# Reading a nanobody's interface with NapD

The starting design is a 120-residue nanobody directed at the bacterial chaperone NapD.

Target: MNISSIVVKTRPEHLDAVKASLAGVDLCDLHFSDELGRIVVTVEGTDDADETAKLKIIQALPHVIGADFSYTYSGDEQE

Starting binder: QVQLQESGGGLVQAGGSLRLSCAASGSSYMILETDWDRQAPGKQRELVATIYSRGGTYYADSVKGRFTISRDNAKNTVYLQMNSLKPEDTAVYYCNALVVSRRGEYYAYWGQGTQVTVSS

Backbone model:
């Protein structure tokens, strides 16, 4: 089981709608958003294919300009 | 903290090409994605292109097919190759990076901007 970060981009006027849509995605947690329309989520997946399927679901959400995997930083909080 | 320095702007005739560079330095953070934005006098800032840390890209419709965003990880530098330039591409071009710290904190950093002027 892996946890991966995804950066999701939208226009600022659609930020709240996209955040609501992301809340409905299974095993997807929101960690950051900003006024420029950037959102960082984590998704939990069993393998590369499962994570790719979740990325494609996110890319297809209304108002999403784009999304791609990013680095996950697990710092001190996971000790 | 990350510092971003743009370069490569200048004056070019319509139909010409320029390559902009956005060099990142001083980073103890992981860069998650880098944007190129532009702003012409009296206009709103416009997203031009994005490159994500894992290689995905986005282009605004106005530049699609003419501009290419890329990254050289060894140099910690993101490029914007601008071909077939038009007078309407005249603007100050800014790079912006979203980063994450070791503690999971997210920050955005902007460069100072580089002027691109396309004459007819």
């Amino acid at each position: 089981m892996n946890i991966s970060s995804i950066v999701v981009k939208t226009r600022p006027e659609h930020l709240d709608a996209v955040k609501a849509s992301l809340a409905g995605v299974d095993l997807c947690d929101l960690h950051f958003s900003d006024e420029l329309g950037r959102i960082v989520v984590t998704v939990e997946g069993t393998d590369d294919a499962d994570e790719t399927a979740k990325l494609k679901i996110i890319q297809a959400l209304p108002h999403v300009i784009g999304a791609d995997f990013s680095y996950t930083y697990s710092g001190d909080e996971q000790e | 903290q990350v510092q971003l320095q743009e370069s490569g702007g200048g004056l070019v005739q319509a139909g010409g090409s320029l390559r902009l560079s956005c060099a990142a330095s001083g980073s103890s953070y992981m860069i998650l994605e880098t944007d190129w934005d532009r702003q012409a006098p009296g206009k709103q800032r416009e997203l031009v292109a994005t490159i994500y840390s894992r290689g995905g890209t986005y282009y605004a419709d106005s530049v699609k097919g003419r501009f290419t965003i890329s990254r050289d990880n060894a140099k910690n530098t993101v490029y914007l190759q601008m071909n077939s330039l038009k007078p309407e591409d005249t603007a100050v071009y800014y790079c912006n990076a979203l980063v994450v710290s070791r503690r999971g904190e997210y920050y955005a950093y902007w460069g100072q901007g580089t002027q691109v002027t396309v004459s007819s």

Numbering is sequential along each chain, not by an antibody scheme. Structures and binding effects here are model predictions, so experiments could tell a different story.

The nanobody sits mainly against NapD's strands. In CDR1, E33 and D35 form salt bridges with target K9 and R38. CDR2 lies along target residues 65 to 71, while CDR3 reaches target H31, F32, V40 and Y73. Each mutant is compared with the parent, the best design so far, and its swaps carry forward only if it improves on that parent.

## 1. Y52->L and L98->S

In CDR2, Y52 rests against target V7, K9, A67 and D68 and hydrogen-bonds to the G66 backbone. In CDR3, L98 meets target F32 and R38. Per the model, these swaps probably lower affinity, so the parent stays.

L52 keeps only target V7 and D68, S98 hardly reaches its neighbours, and the binder shifts, losing E33's bridge to target K9. Both side chains shrink, so either could be leaving a gap.

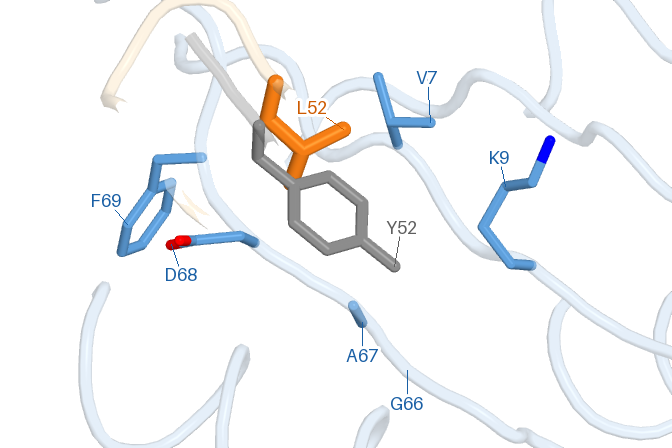
Y52->L near target V7, K9 and D68, with the old side chain gray, the new one orange and target residues blue. Dashes in these pictures mark polar contacts in a single prediction; some don't hold up in repeat predictions, and the text doesn't count them.

## 2. R54->L and S101->D

R54 in CDR2 lies against target F69 and S70, and S101 in CDR3 grazes target Y73. Think of this pair as neutral for predicted binding; neither swap is kept.

L54 retains target F69, while D101 finds no lasting partner. Arginine's charge seems dispensable at 54, where it had formed no salt bridge.

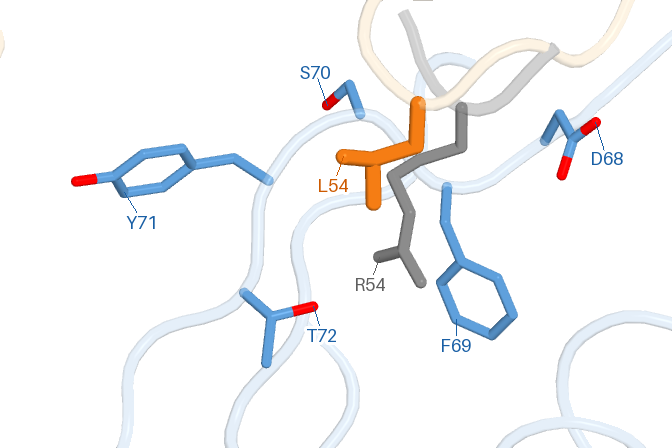
R54->L beside target F69, S70 and Y71.

## 3. R54->L

Here R54, the neighbour of target F69 and S70, changes alone. Swapped into the parent, leucine leaves predicted binding about the same and is not carried forward.

L54 covers both target residues, though binder G56 loses its backbone hydrogen bond to target D68. Leucine can probably stand in for arginine's hydrocarbon stem.

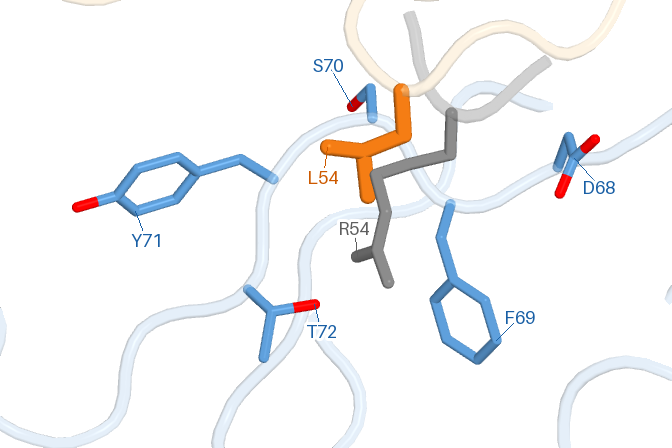
R54->L along target D68 through T72.

## 4. D35->W and S101->W

D35 bridges target K9 and R38, while S101 only brushes target Y73. Under this mutant, interaction with the target is predicted to be strongly disfavoured, and the parent stands.

The model cannot place the binder reliably, so there are no new contacts to read. A bulky indole may not fit beside the two basic side chains, although W101 could also be responsible.

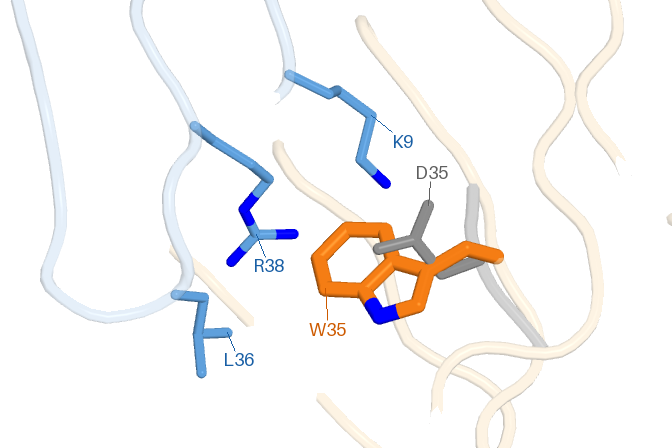
D35->W near target K9, L36 and R38, with the mutant laid onto the parent's pose.

## 5. E33->K and Y106->R

E33 pairs with target K9 and R38, and Y106 in CDR3 covers target H31, F32 and V40. Per the model, the swaps probably reduce affinity, and both are dropped.

The binder docks differently: K33 grazes target I3, and R106 hydrogen-bonds to target I3 and Y71 through Y73. Repulsion between lysine and the basic patch, loss of the aromatic ring, or both may undo the original arrangement.

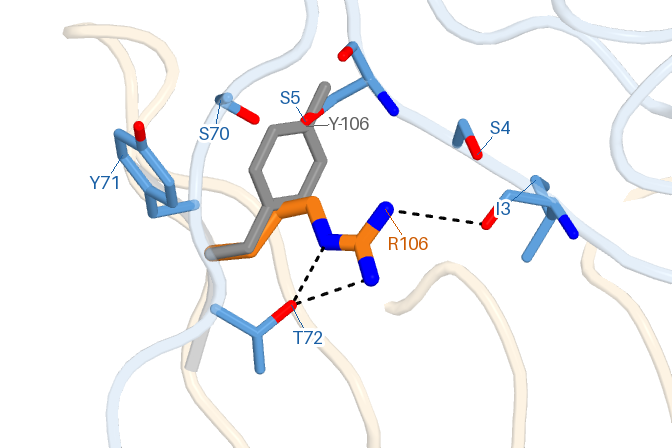
Y106->R near target I3, S5 and T72, with the parent laid onto the mutant's pose.

## 6. G55->H and A108->D

G55 in CDR2 has only glancing contact with target D68, as A108 in CDR3 does with target R38. Think of these swaps as making no real difference to computed binding; the parent remains.

H55 stays marginal, while D108 forms a salt bridge with target R38. The new ion pair may merely repay the cost of taking its charges out of water.

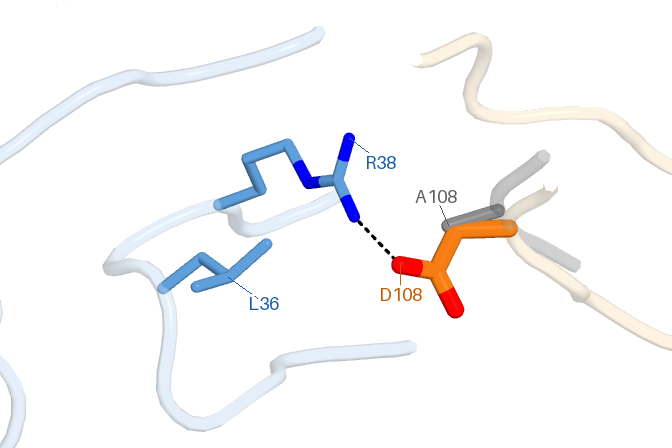
A108->D beside target L36 and R38.

## 7. E33->I and D35->N

These swaps replace both CDR1 acids that bridge target K9 and R38. Placed in the parent, they leave modelled binding essentially unchanged and are not retained.

I33 leans on target V7, N35 scarcely engages, and binder T50 loses its hydrogen bond to target K9. The bridges are apparently replaceable, perhaps because nonpolar contact compensates. Charge loss alone is therefore an unlikely explanation for mutants 4 and 5.

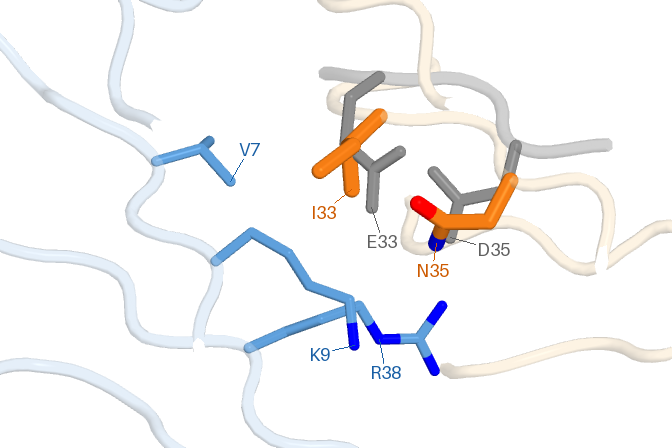
E33->I and D35->N facing target V7, K9 and R38.

## 8. Y52->D and R54->E

Y52 spans target V7, K9, A67 and D68, and R54 adjoins target F69 and S70. With this mutant, the interaction is expected to be far weaker, so the parent is kept.

No dependable binding arrangement emerges. Plausibly, removing the ring costs a broad contact while the two new acids repel target D68, but their effects cannot be separated.

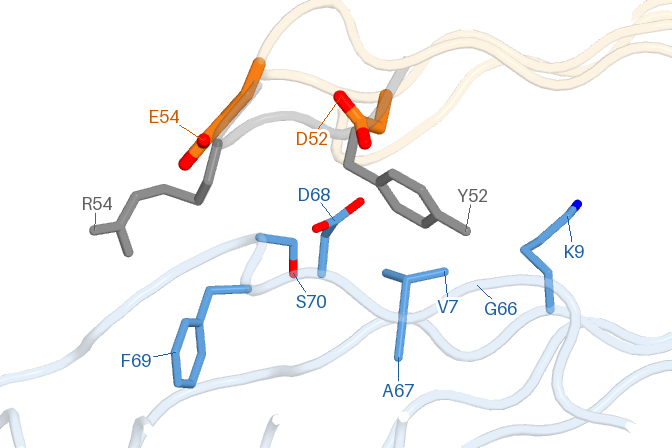
Y52->D and R54->E near target V7, K9, D68 and F69.

## 9. M30->Q

M30 in CDR1 touches target Y71 and Y73. Per the model, glutamine probably does not alter affinity, and the parent stays.

Q30 keeps target Y71 but gives up Y73. A polar side chain of similar length seems sufficient here.

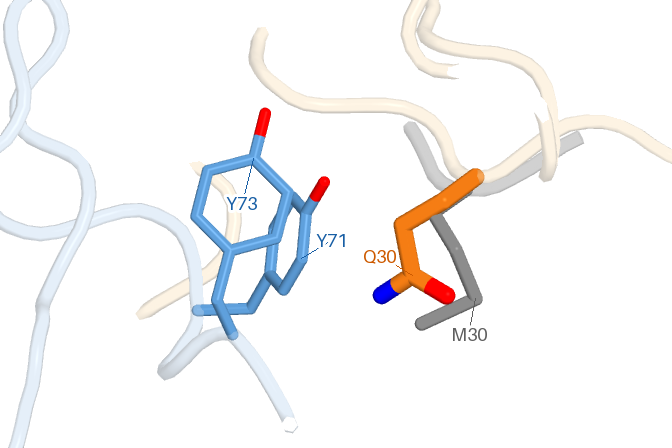
M30->Q beside target Y71 and Y73.

## 10. Y106->F

Y106 lies over target H31, F32 and V40. Think of removing its hydroxyl as a neutral swap for predicted binding, one that is not adopted.

F106 meets the same residues, suggesting that in this parent the ring supplies most of the useful contact.

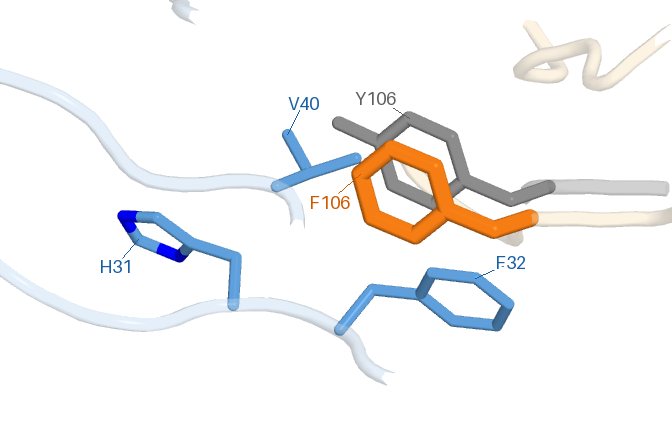
Y106->F against target H31, F32 and V40.

## 11. R54->L and G104->R

R54 contacts target F69 and S70, whereas G104 in CDR3 has no consistent partner. Introduced together, the swaps boost predicted binding, and this mutant becomes the parent.

L54 keeps those contacts, R104 hydrogen-bonds to the backbone of target S74, and binder L32 gains a backbone hydrogen bond to target S70. Since R54->L alone was neutral, the gain probably comes from arginine's long reach, alone or in concert with the leucine.

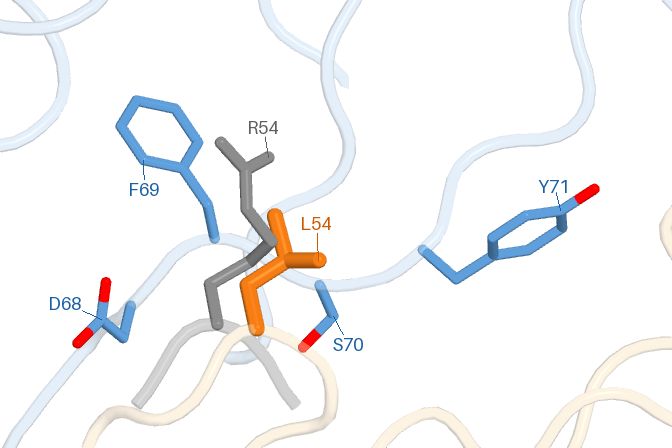
R54->L alongside target D68, F69, S70 and Y71.

## 12. Y106->F

In the new parent, Y106 still covers target H31, F32 and V40. With phenylalanine there, interaction is predicted to be disfavoured, so tyrosine stays.

F106 touches the same residues, and the contacts do not explain the decline. A swap tolerated in one background need not be tolerated in another.

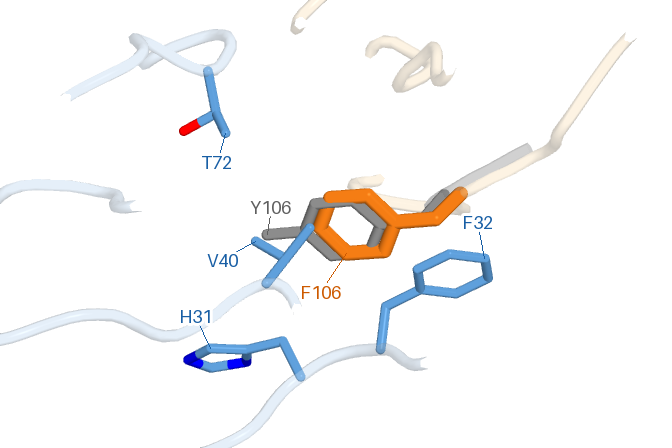
Y106->F near target H31, F32, V40 and T72.

## 13. M30->Q and S53->G

M30 meets target Y71 and Y73, and S53 in CDR2 hydrogen-bonds to the backbone of target Y71. Per the model, the pair probably raises affinity, making this the new parent.

Q30 keeps target Y71 and G53 makes little contact, but binder L54 now forms a backbone-to-backbone hydrogen bond with target F69. Binder L32 also reaches target V40. Glycine may let CDR2 settle against the strand. M30->Q was neutral in an earlier parent, which points toward S53->G without isolating it.

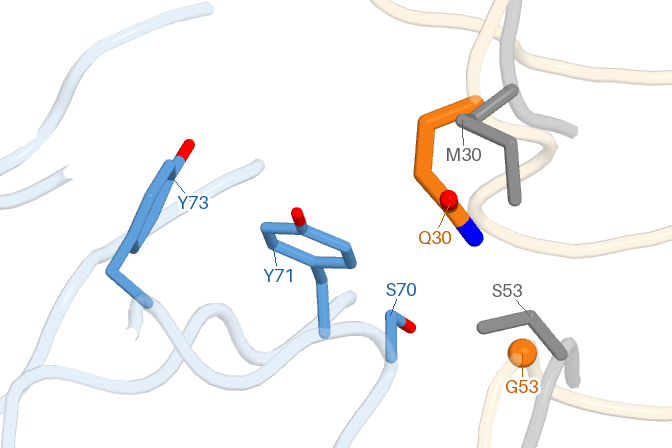
M30->Q and S53->G near target S70, Y71 and Y73.

## 14. Y52->K

Y52 continues to span target V7, K9, A67 and D68. Think of lysine as a large downgrade to predicted binding; the parent is retained.

K52 forms a salt bridge with target D68, but the binder shifts and L54 loses its backbone bond to target F69. An ion pair seems a poor substitute for the ring's broad surface, consistent with the predicted losses in mutants carrying leucine or aspartate here.

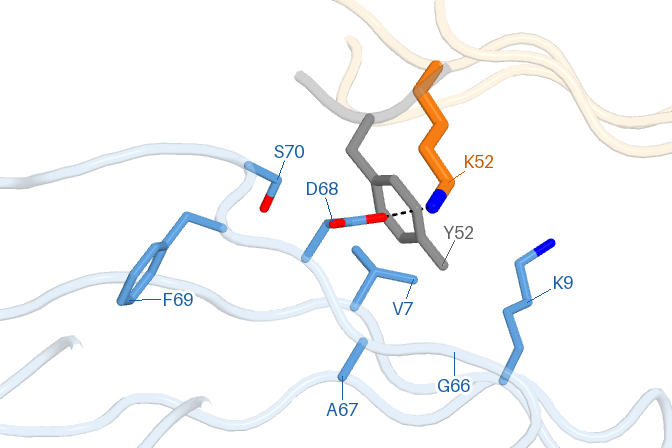
Y52->K among target V7, K9, A67 and D68.

## 15. A108->S

A108 sits at the fringe of target R38. Swapped into the parent, serine improves computed binding, and this mutant takes over as parent.

S108 also only skims target R38, so the contacts offer no explanation. A small polar group may simply suit this charged edge.

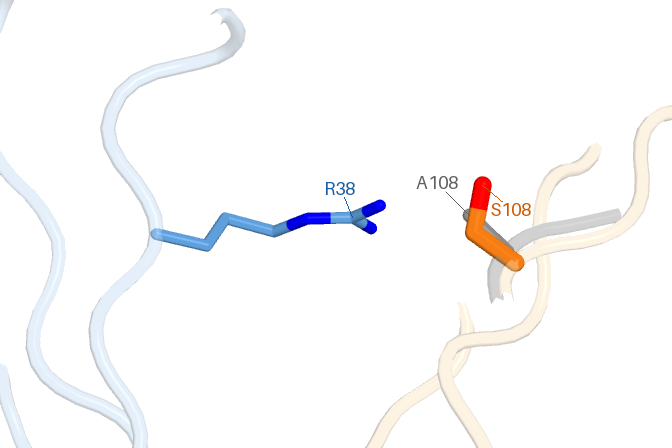
A108->S next to target R38.

## 16. Y106->P and S108->I

Y106 covers target H31, F32 and V40, while S108 lightly touches target R38. Under this mutant, the modelled interaction is heavily disfavoured, and both swaps are discarded.

P106 retains only target F32, while I108 presses against target F32, D34 and R38. Proline removes the aromatic surface and may distort CDR3, and isoleucine may crowd its charged neighbours. Either could contribute.

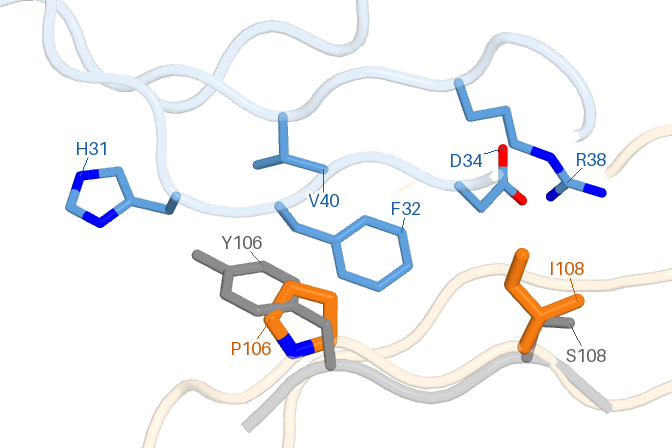
Y106->P and S108->I near target H31, F32, D34, R38 and V40.

## 17. S101->T

S101 has no persistent target contact in this parent. Per the model, threonine probably leaves affinity unchanged, so serine remains.

T101 finds no partner either, and its extra methyl group presumably has nothing to act on.

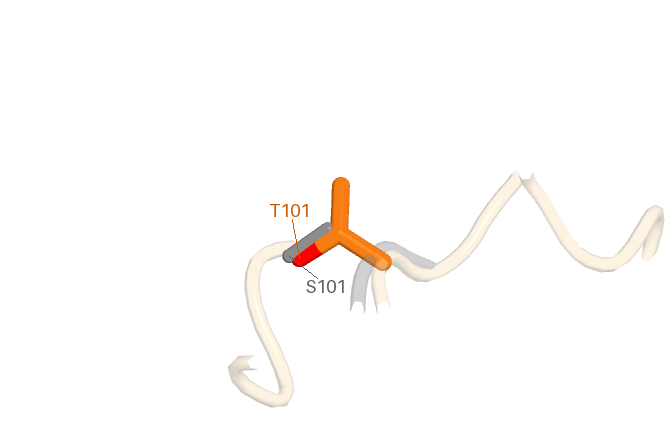
S101->T, with no target residue close enough to be drawn.

## 18. Y58->L and S108->D

Y58 in CDR2 rests on target I65, and S108 borders target R38. Think of the pair as neutral for expected binding; the parent is unchanged.

L58 contacts target K9, I65 and G66. D108 bridges target R38 but also lies close to target D34, so attraction and repulsion may cancel. As in mutant 6, this bridge comes with no net predicted gain.

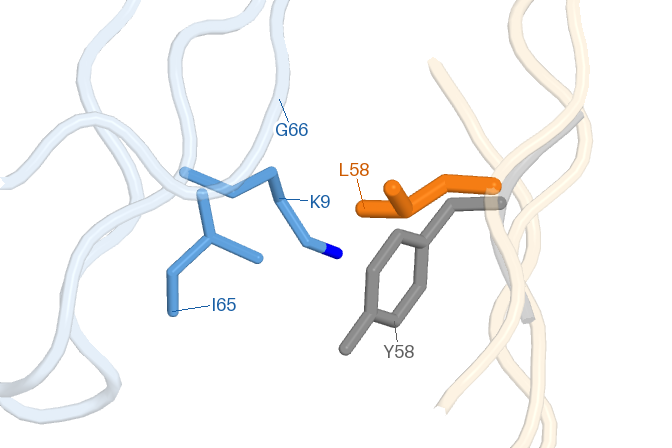
Y58->L beside target K9, I65 and G66.

## 19. G53->K and Y106->E

G53 skirts target F69 and S70, and Y106 lies across target H31, F32 and V40. Swapped into the parent, these residues severely impair predicted binding and are not kept.

K53 touches target S70. E106 hydrogen-bonds to target H31 and still meets F32 and V40, while binder T50 loses its hold on target K9. An acid probably suits this largely nonpolar patch poorly, and lysine may unsettle CDR2.

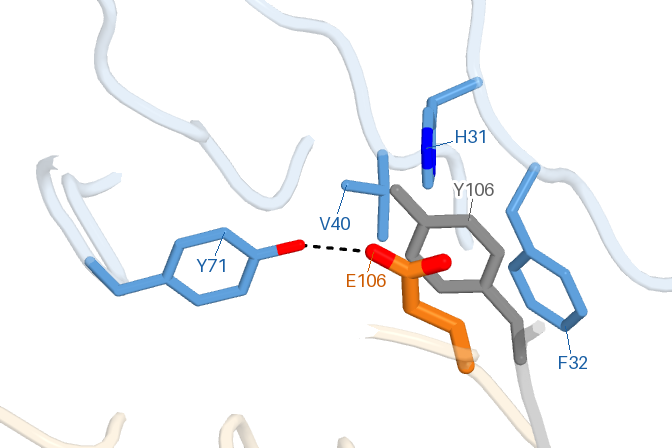
Y106->E near target H31, F32, V40 and Y71.

## What NapD wants from a binder

The best design is mutant 15, carrying M30->Q, S53->G, R54->L, G104->R and A108->S. It is predicted to bind far better than the start, with a confidently modelled interface.

Final binder: QVQLQESGGGLVQAGGSLRLSCAASGSSYQILETDWDRQAPGKQRELVATIYGLGGTYYADSVKGRFTISRDNAKNTVYLQMNSLKPEDTAVYYCNALVVSRRREYYSYWGQGTQVTVSS

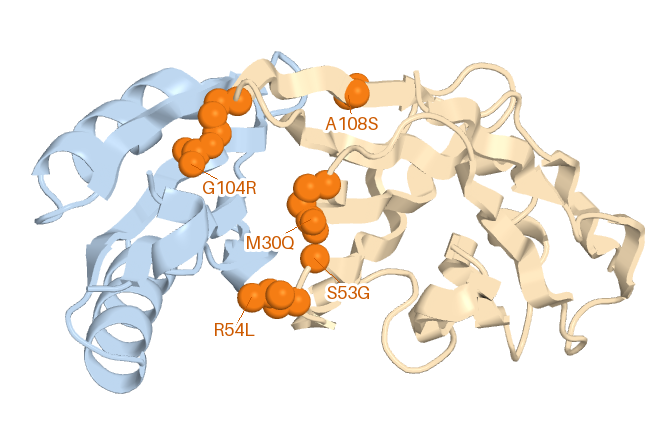
The final complex, with the target pale blue, the binder pale orange and side chains that differ from the start as orange spheres.

The predictions favor two binder tyrosines: Y52 over target V7, K9, A67 and D68, and Y106 over target H31, F32 and V40. Between these patches, binder L32 and L98 supply nonpolar contact.

Along the target's F69 to Y73 stretch, the favored combination is glutamine at binder position 30, glycine at 53, leucine at 54 and arginine at 104, although their individual contributions are unresolved. In the final model, L54 bonds to the target backbone and R104 rests against target Y73. Near target R38, a small serine is preferred at 108.

Binder E33 and D35 complement target K9 and R38, yet an isoleucine and asparagine pair does about as well in the starting background. The predictions argue against replacing either key tyrosine, especially with a charged residue, and paired swaps cast suspicion on lysine at 33 or 53 and tryptophan at 35. Above all, they favor preserving broad, close-fitting contact over adding salt bridges.